# Nanobody design against a bacterial glutaredoxin domain-containing protein

Target sequence: MTQSSETTVTIYTHPDCAYSSAAKMDYRHRGVSFVEIDVSKERDKIDDLLSLTGGERVTPVIVENGEATIGFKGGN

Starting nanobody: EVQLVESGGGVVQPGGSLRLSCAASGFPFSFYVMSWVRQAPGKGPEWVSSINPRSSQILYADSVKGRFTISRDNSKNTLYLQMNSLRPEDTALYYCARDSSSSEPTSDDYSSQGTLVTVSS

The two are predicted to dock like this:
């Protein structure tokens, strides 16, 4: 189902992270478009990730409406 | 060619158990996070469970936590879902999915068939 959104959702992910995969599936199944930043491939984005988490290399980090949420369903 | 083939569905009474399998081929199964997804009649898809390559991260939807167990055997390229204490609301078409590298899944990321689980007295 298509959901109109005025904001871009960005999800920072890692291919070995089950919580990242589950987050992508949740947004996909709700019909919300997002941009994936796979930090294993886009290594130059790790500094952005660390800025969002306060220094921790954890995934997922979901940036929505200018706010970052660390983790998905209580895990990272 | 990527293939995901489910089996193990059937008709079972409430409180019963079923074990689903998903046989994978055509890609390096051991590198991917794998998931189970279900779709009840007239409803949208619902994520059920995910497991990472090493089985060190496993998560479940709240509706199945404590009743379902996801596992994988990377030597057999097979994903499993043990479903215990089944309830009528678990009735759905169950299919497996591999992690997508983009925000939009392709036909390669999801099975086209699924296996039907019906929980009914």
């Amino acid at each position: 189902m298509t959901q109109s959104s005025e904001t871009t959702v960005t999800i920072y992910t890692h291919p070995d992270c089950a919580y990242s995969s589950a987050a992508k599936m949740d947004y996909r199944h709700r019909g919300v478009s997002f941009v994936e930043i796979d930090v294993s491939k886009e290594r130059d984005k790790i500094d952005d990730l660390l800025s969002l988490t306060g220094g921790e290399r954890v995934t997922p980090v979901i940036v929505e409406n200018g706010e970052a949420t660390i983790g998905f369903k209580g895990g990272n | 060619e990527v293939q995901l083939v489910e089996s193990g569905g059937g008709v079972v009474q409430p409180g019963g158990s079923l074990r689903l399998s998903c046989a994978a081929s055509g890609f390096p199964f051991s590198f991917y996070v794998m998931s189970w997804v279900r779709q009840a009649p007239g409803k949208g898809p619902e994520w059920v469970s995910s497991i990472n390559p090493r089985s060190s991260q496993i998560l479940y939807a709240d509706s199945v936590k404590g009743r379902f167990t996801i596992s994988r055997d990377n030597s057999k390229n097979t994903l499993y879902l043990q479903m215990n204490s089944l309830r009528p609301e678990d009735t759905a078409l169950y299919y497996c999915a591999r992690d997508s590298s983009s925000s939009e899944p392709t036909s390669d990321d999801y099975s086209s068939q699924g296996t039907l689980v019906t929980v009914s007295s």

The starting site centres on a target helix carrying Ala18, Tyr19, Ser21, Ala22, Lys24, Met25 and Arg28, with Asp16 in the preceding loop. Numbering runs sequentially along each chain, without an antibody scheme, and all mutations are in the binder. Structures, and whether a mutation strengthens, weakens or preserves binding, are computed rather than measured. Each mutant is built from and compared with the reference, the best design up to that point.

## CDR2 and the target helix

The first mutation is Ser56Thr, at a serine with no lasting target contact. It has a neutral influence on predicted binding. Threonine also stays clear of the target, which probably explains the result, and the starting design remains the reference.

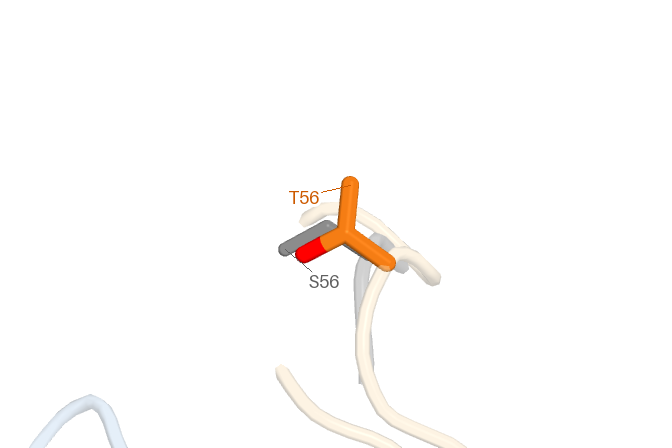
Ser56Thr, with the old side chain gray and the new one orange; target residues, blue in other close-ups, are too distant to appear. Throughout, dashed lines are the polar contacts of just the one model drawn; a bond that most other predictions lack is treated as absent in the text.

Ser50Lys + Ser100Thr + Ser103Lys replaces three serines: Ser50 grazes target Ala18 and Ala22, the Ser100 backbone hydrogen-bonds to target Lys24, and Ser103 brushes target Arg28. The combination pushes predicted binding sharply downward and is dropped. No reliable complex emerges. Lysine may be too long for position 50 or repelled by the basic helix, but no mutation is isolated.

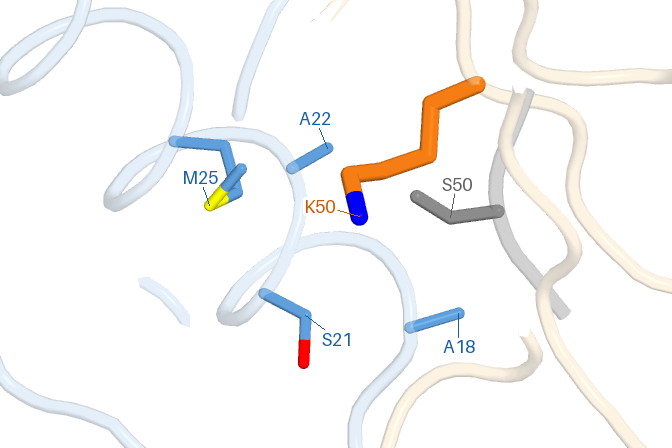
Ser50Lys beside target Ala18, Ser21, Ala22 and Met25.

Ser50Thr alone alters the same light contact with target Ala18 and Ala22. The computed verdict is neutral, so serine stays. Threonine rests against target Ala18, suggesting room for an extra methyl group but little reward for it.

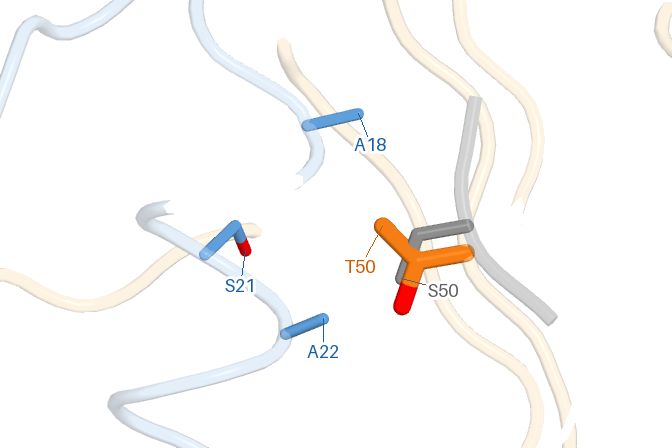
Ser50Thr with target Ala18, Ser21 and Ala22.

Gln57Gly changes a residue that hydrogen-bonds to the backbone of target Ala18 and lies against target Tyr19. The effect on predicted binding is strongly negative, and glutamine stays. The mutant cannot be placed with confidence, plausibly because glycine gives up both interactions and loosens the backbone.

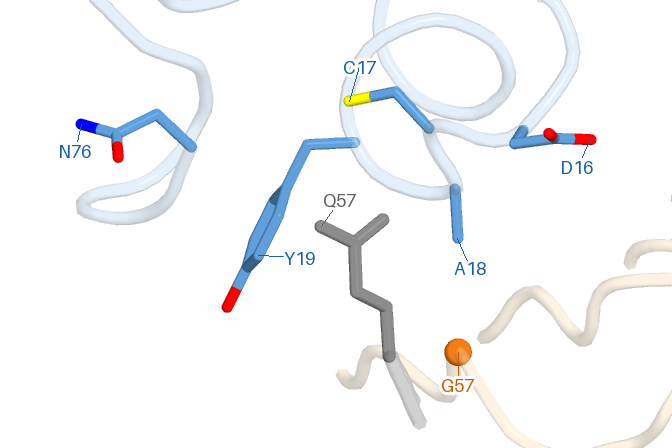
Gln57Gly near target Ala18, Tyr19 and Asn76.

## Helix contacts across CDR3 and the framework

Gln57Trp + Asp99Gln + Tyr110Lys changes that glutamine and two more polar contacts. Asp99 hydrogen-bonds to target Ser21 and forms a salt bridge with target Lys24, while Tyr110 hydrogen-bonds to target His29. The set disfavors predicted binding and is discarded. Its bound arrangement is uncertain, though removing the negative charge opposite target Lys24 is one possible cost.

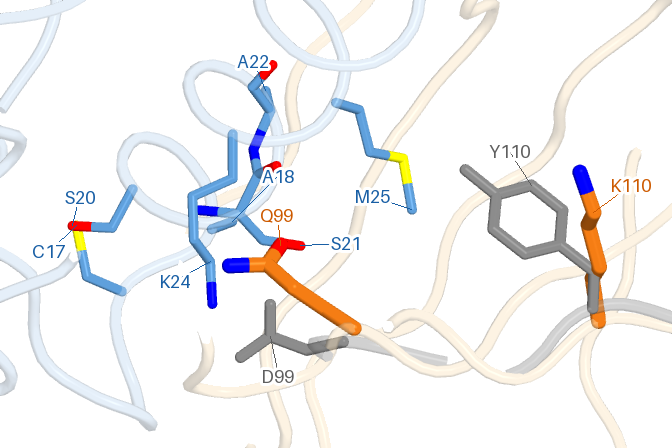
Asp99Gln and Tyr110Lys, laid onto the earlier pose, with target Ser21, Lys24 and Met25.

In Ile58Met + Leu59Trp + Pro105Trp, the original Ile58 skims target Tyr19, Leu59 nestles among target Ala18, Tyr19 and Ala22, and Pro105 leans on target Arg28. Together these mutations drive predicted binding far downward, leaving the reference unchanged. No dependable pose results; either tryptophan could be crowding the helix.

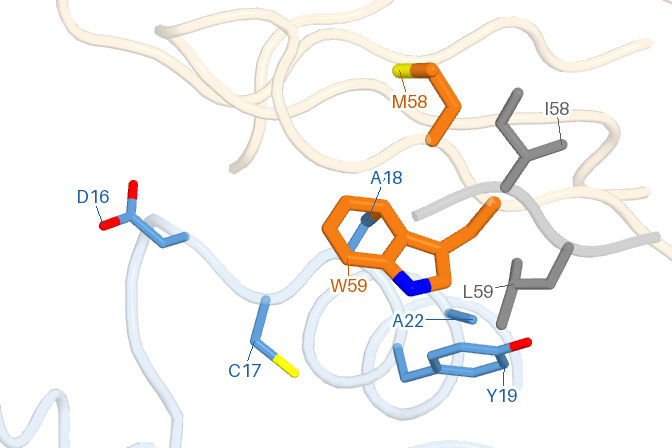
Leu59Trp and Ile58Met near target Ala18, Tyr19 and Ala22.

Pro105Ser changes only the proline against target Arg28. The computed verdict is neutral, and the mutation is not kept. Serine makes no persistent target contact, so the proline's packing appears dispensable.

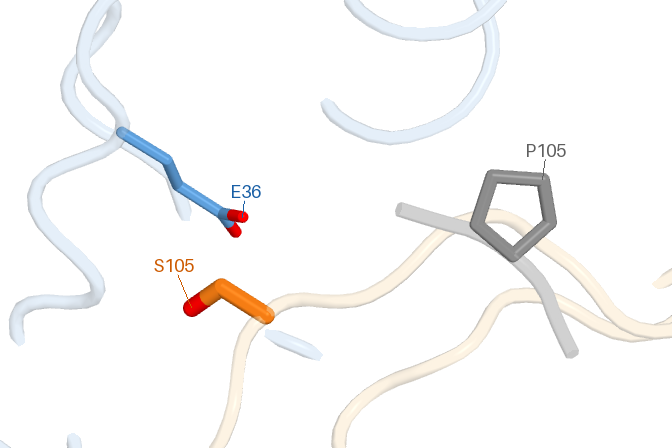
Pro105Ser and target Glu36, with the old binder laid onto the new pose.

Leu59Trp by itself replaces the leucine touching target Ala18, Tyr19 and Ala22. Its effect on modelled binding is strongly negative, so leucine remains. There is no convincing complex, probably because the indole is too large to fit against the helix. This mutation could be enough to explain the earlier triple that contains it.

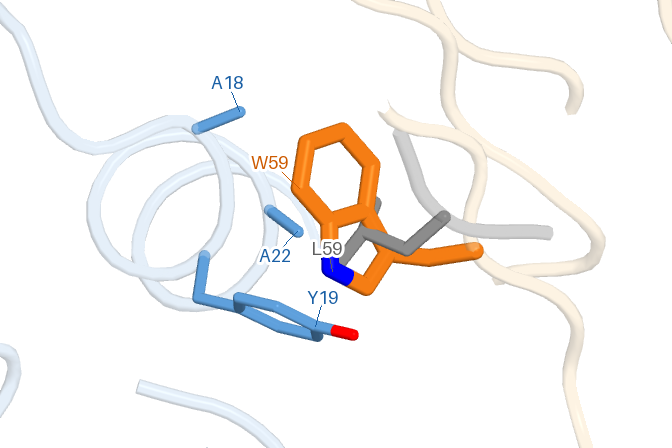
Leu59Trp facing target Ala18, Tyr19 and Ala22.

Ser35Trp + Leu59Tyr + Asp99Tyr puts aromatics in place of the serine touching target Met25, that same leucine, and the aspartate paired with target Ser21 and Lys24. It strongly disfavors predicted binding and is set aside. The binder's placement is unresolved. Crowding and loss of the salt bridge are both plausible, but cannot be separated.

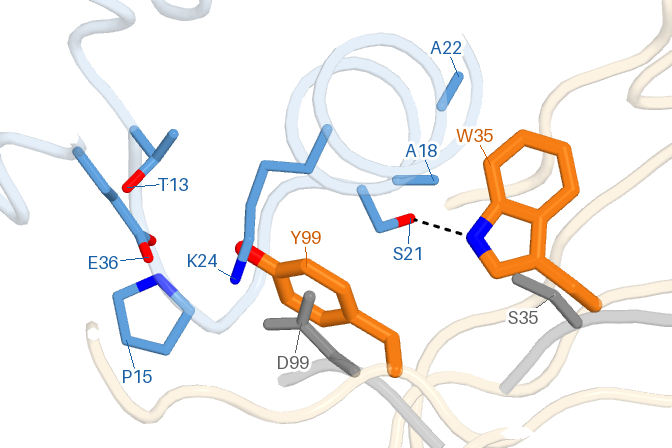
Asp99Tyr and Ser35Trp with target residues including Ser21, Ala22 and Lys24.

## The flanks of the helix

Ile58Met now comes alone, at the residue that skims target Tyr19. It pushes predicted binding upward and becomes the reference. Methionine has no steady partner on the target, but contacts appear elsewhere: binder Val37 meets target Met25, binder Arg54 forms a salt bridge with target Asp16, and binder Ser103 reaches target Ser33. The benefit may be indirect, since contacts at position 58 do not explain it.

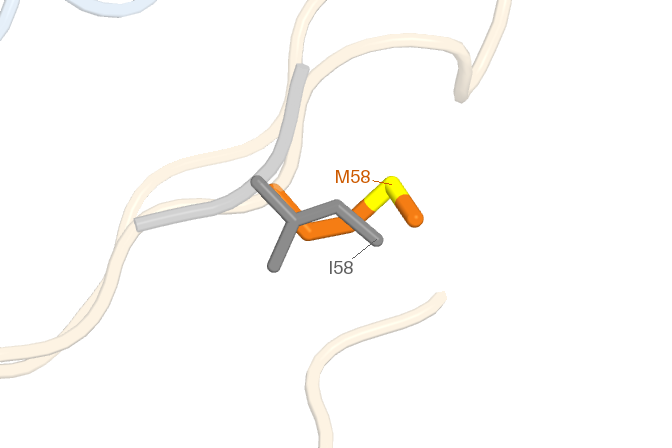
Ile58Met, with no target residue near enough to draw.

Pro28Thr + Ser100Gly + Pro105Tyr changes a proline without stable target contacts, a serine whose backbone now hydrogen-bonds to target Lys24 and Arg28, and the proline against target Arg28. The computed verdict is a large loss, and none is kept. No trustworthy pose is found. Glycine can still make backbone bonds, so extra CDR3 flexibility or tyrosine's bulk may be responsible.

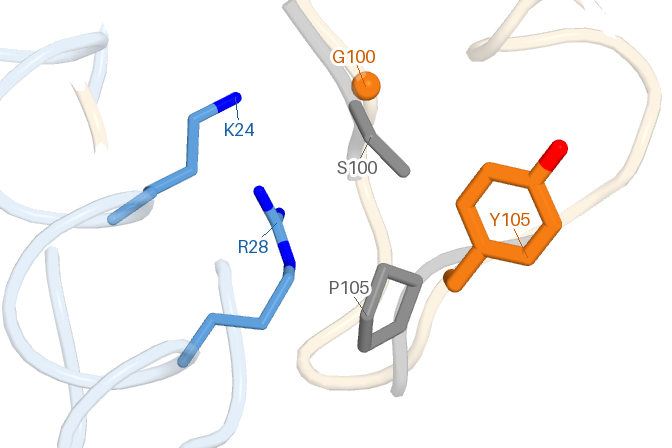
Ser100Gly and Pro105Tyr beside target Lys24 and Arg28.

Ser35Tyr + Arg54Ser + Ser103Tyr replaces the serine against target Met25, the arginine paired with target Asp16, and the serine now touching target Ser33 and Phe34. The effect on predicted binding is strongly positive, and all three join Met58 in the reference.

The binder shifts on the target. Tyr35 keeps the contact with target Met25, and Ser54 hydrogen-bonds to target Asp16 through both backbone and side chain. Tyr103 lies along target Glu36, Asp38, Lys41 and Glu42, hydrogen-bonding to the strand backbone of the first two and to Glu42. Binder Asn52 gains contacts with target Asp16, and binder Pro53 with target Pro15, while binder Val37 and Pro45 leave the helix. Engaging both loop and strand probably outweighs that loss, although no single mutation can take the credit.

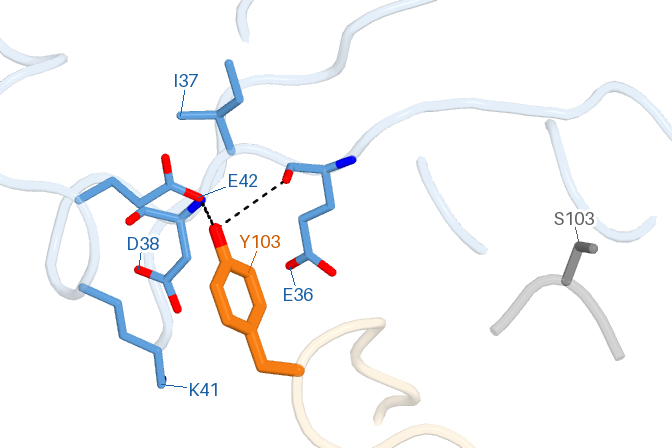
Ser103Tyr with target Glu36, Asp38, Lys41 and Glu42, the old binder laid onto the new pose.

## Around the target's Asp16 loop and neighbouring strand

Ser56Thr returns in this background, where the serine lightly touches target Asp16. It favors predicted binding and enters the reference. Threonine's contact is just as faint, so the gain has no evident contact explanation. Its earlier neutrality suggests that the effect depends on the surrounding sequence or pose.

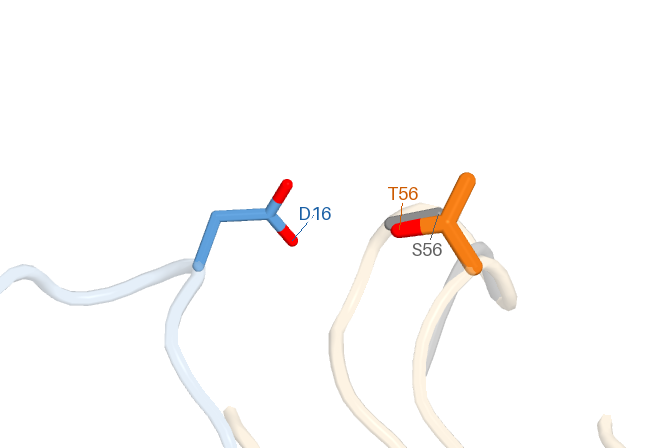
Ser56Thr near target Asp16.

Tyr103Phe removes the hydroxyl from the tyrosine bonded to target Glu36, Asp38 and Glu42. It pushes predicted binding downward, so tyrosine stays. Phenylalanine relocates to target Arg28, Val32, Ser33 and Phe34, and binder Ser102 trades its bonds to target Glu36 for one to target Arg28. The hydroxyl seems to hold CDR3 against the acidic patch.

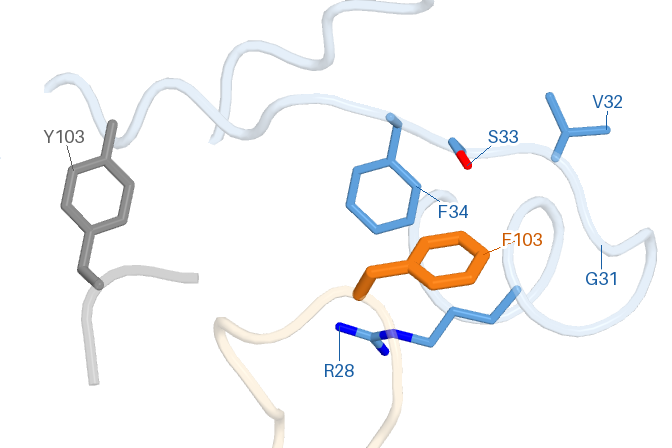
Tyr103Phe with target Arg28, Val32, Ser33 and Phe34, the old binder laid onto the new pose.

Pro53Asn replaces a ring resting on target Pro15 and Asp16. The computed verdict is a large loss, and proline is retained. The mutant has no well-defined complex; proline probably supplies both packing and a loop shape that presents its neighbours to target Asp16.

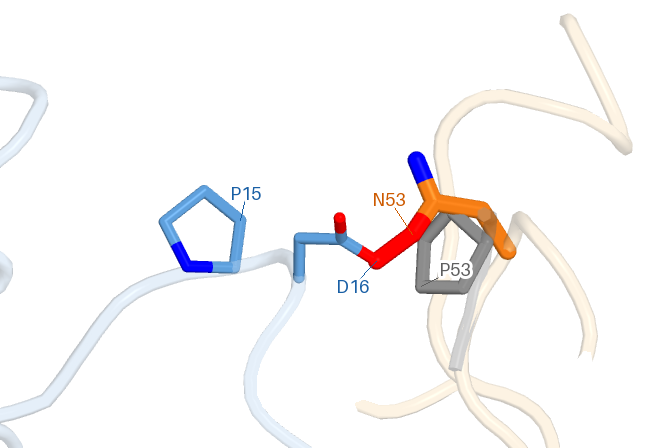
Pro53Asn beside target Pro15 and Asp16.

Val33Trp changes the valine seated against target Ala18 and Ser21. The effect on predicted binding is strongly negative, and the reference stands. No reliable placement emerges, most likely because tryptophan cannot fit where the binder approaches these small residues.

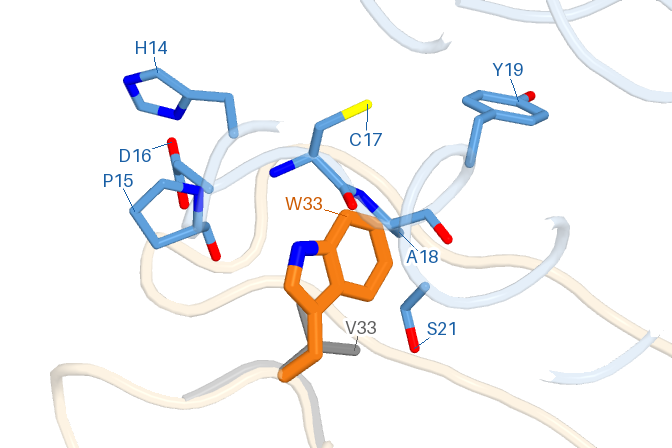
Val33Trp, laid onto the earlier pose, near target Asp16, Ala18 and Ser21.

## The whole interface

The best design carries Ser35Tyr + Arg54Ser + Ser56Thr + Ile58Met + Ser103Tyr. Its interface is confidently modelled, and it is predicted to bind far better than the start.

Final sequence: EVQLVESGGGVVQPGGSLRLSCAASGFPFSFYVMYWVRQAPGKGPEWVSSINPSSTQMLYADSVKGRFTISRDNSKNTLYLQMNSLRPEDTALYYCARDSSSYEPTSDDYSSQGTLVTVSS

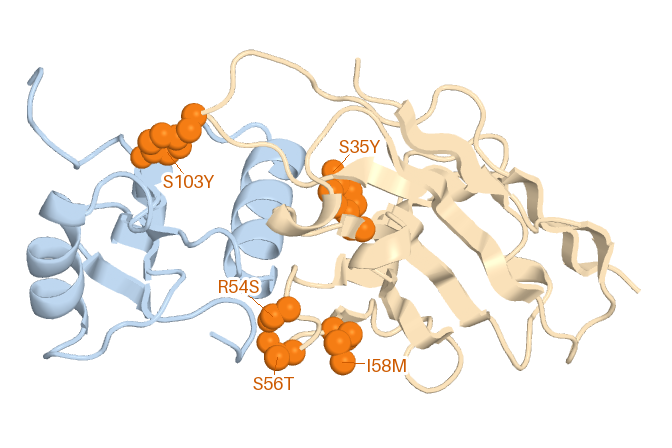
The final complex, with the target pale blue, the binder pale orange and the mutated side chains as orange spheres.

Along the target helix, the predictions favor modest aliphatic side chains at binder Val33 and Leu59, with binder Tyr35 and Trp47 against target Met25. Polar anchors accompany them: binder Gln57 bonds to the backbone of target Ala18 and Asn76, acidic Asp99 to target Ser21 and Lys24, and Ser100 to target Lys24 and Arg28.

Beyond the helix, they favor binder Asn52, Pro53 and Ser54 around target Asp16, and hydroxyl-bearing Ser102 and Tyr103 along the target's acidic stretch from Glu36 to Glu42. Binder Thr56 and Met58 help for unclear reasons, while threonine at 50 and serine at 105 are tolerated in the starting background.

The predictions argue against tryptophan at binder positions 33 or 59, glycine at 57, asparagine at 53 and phenylalanine at 103. Replacing binder Asp99 or Ser100 also looks risky, though that evidence comes only from combined mutations.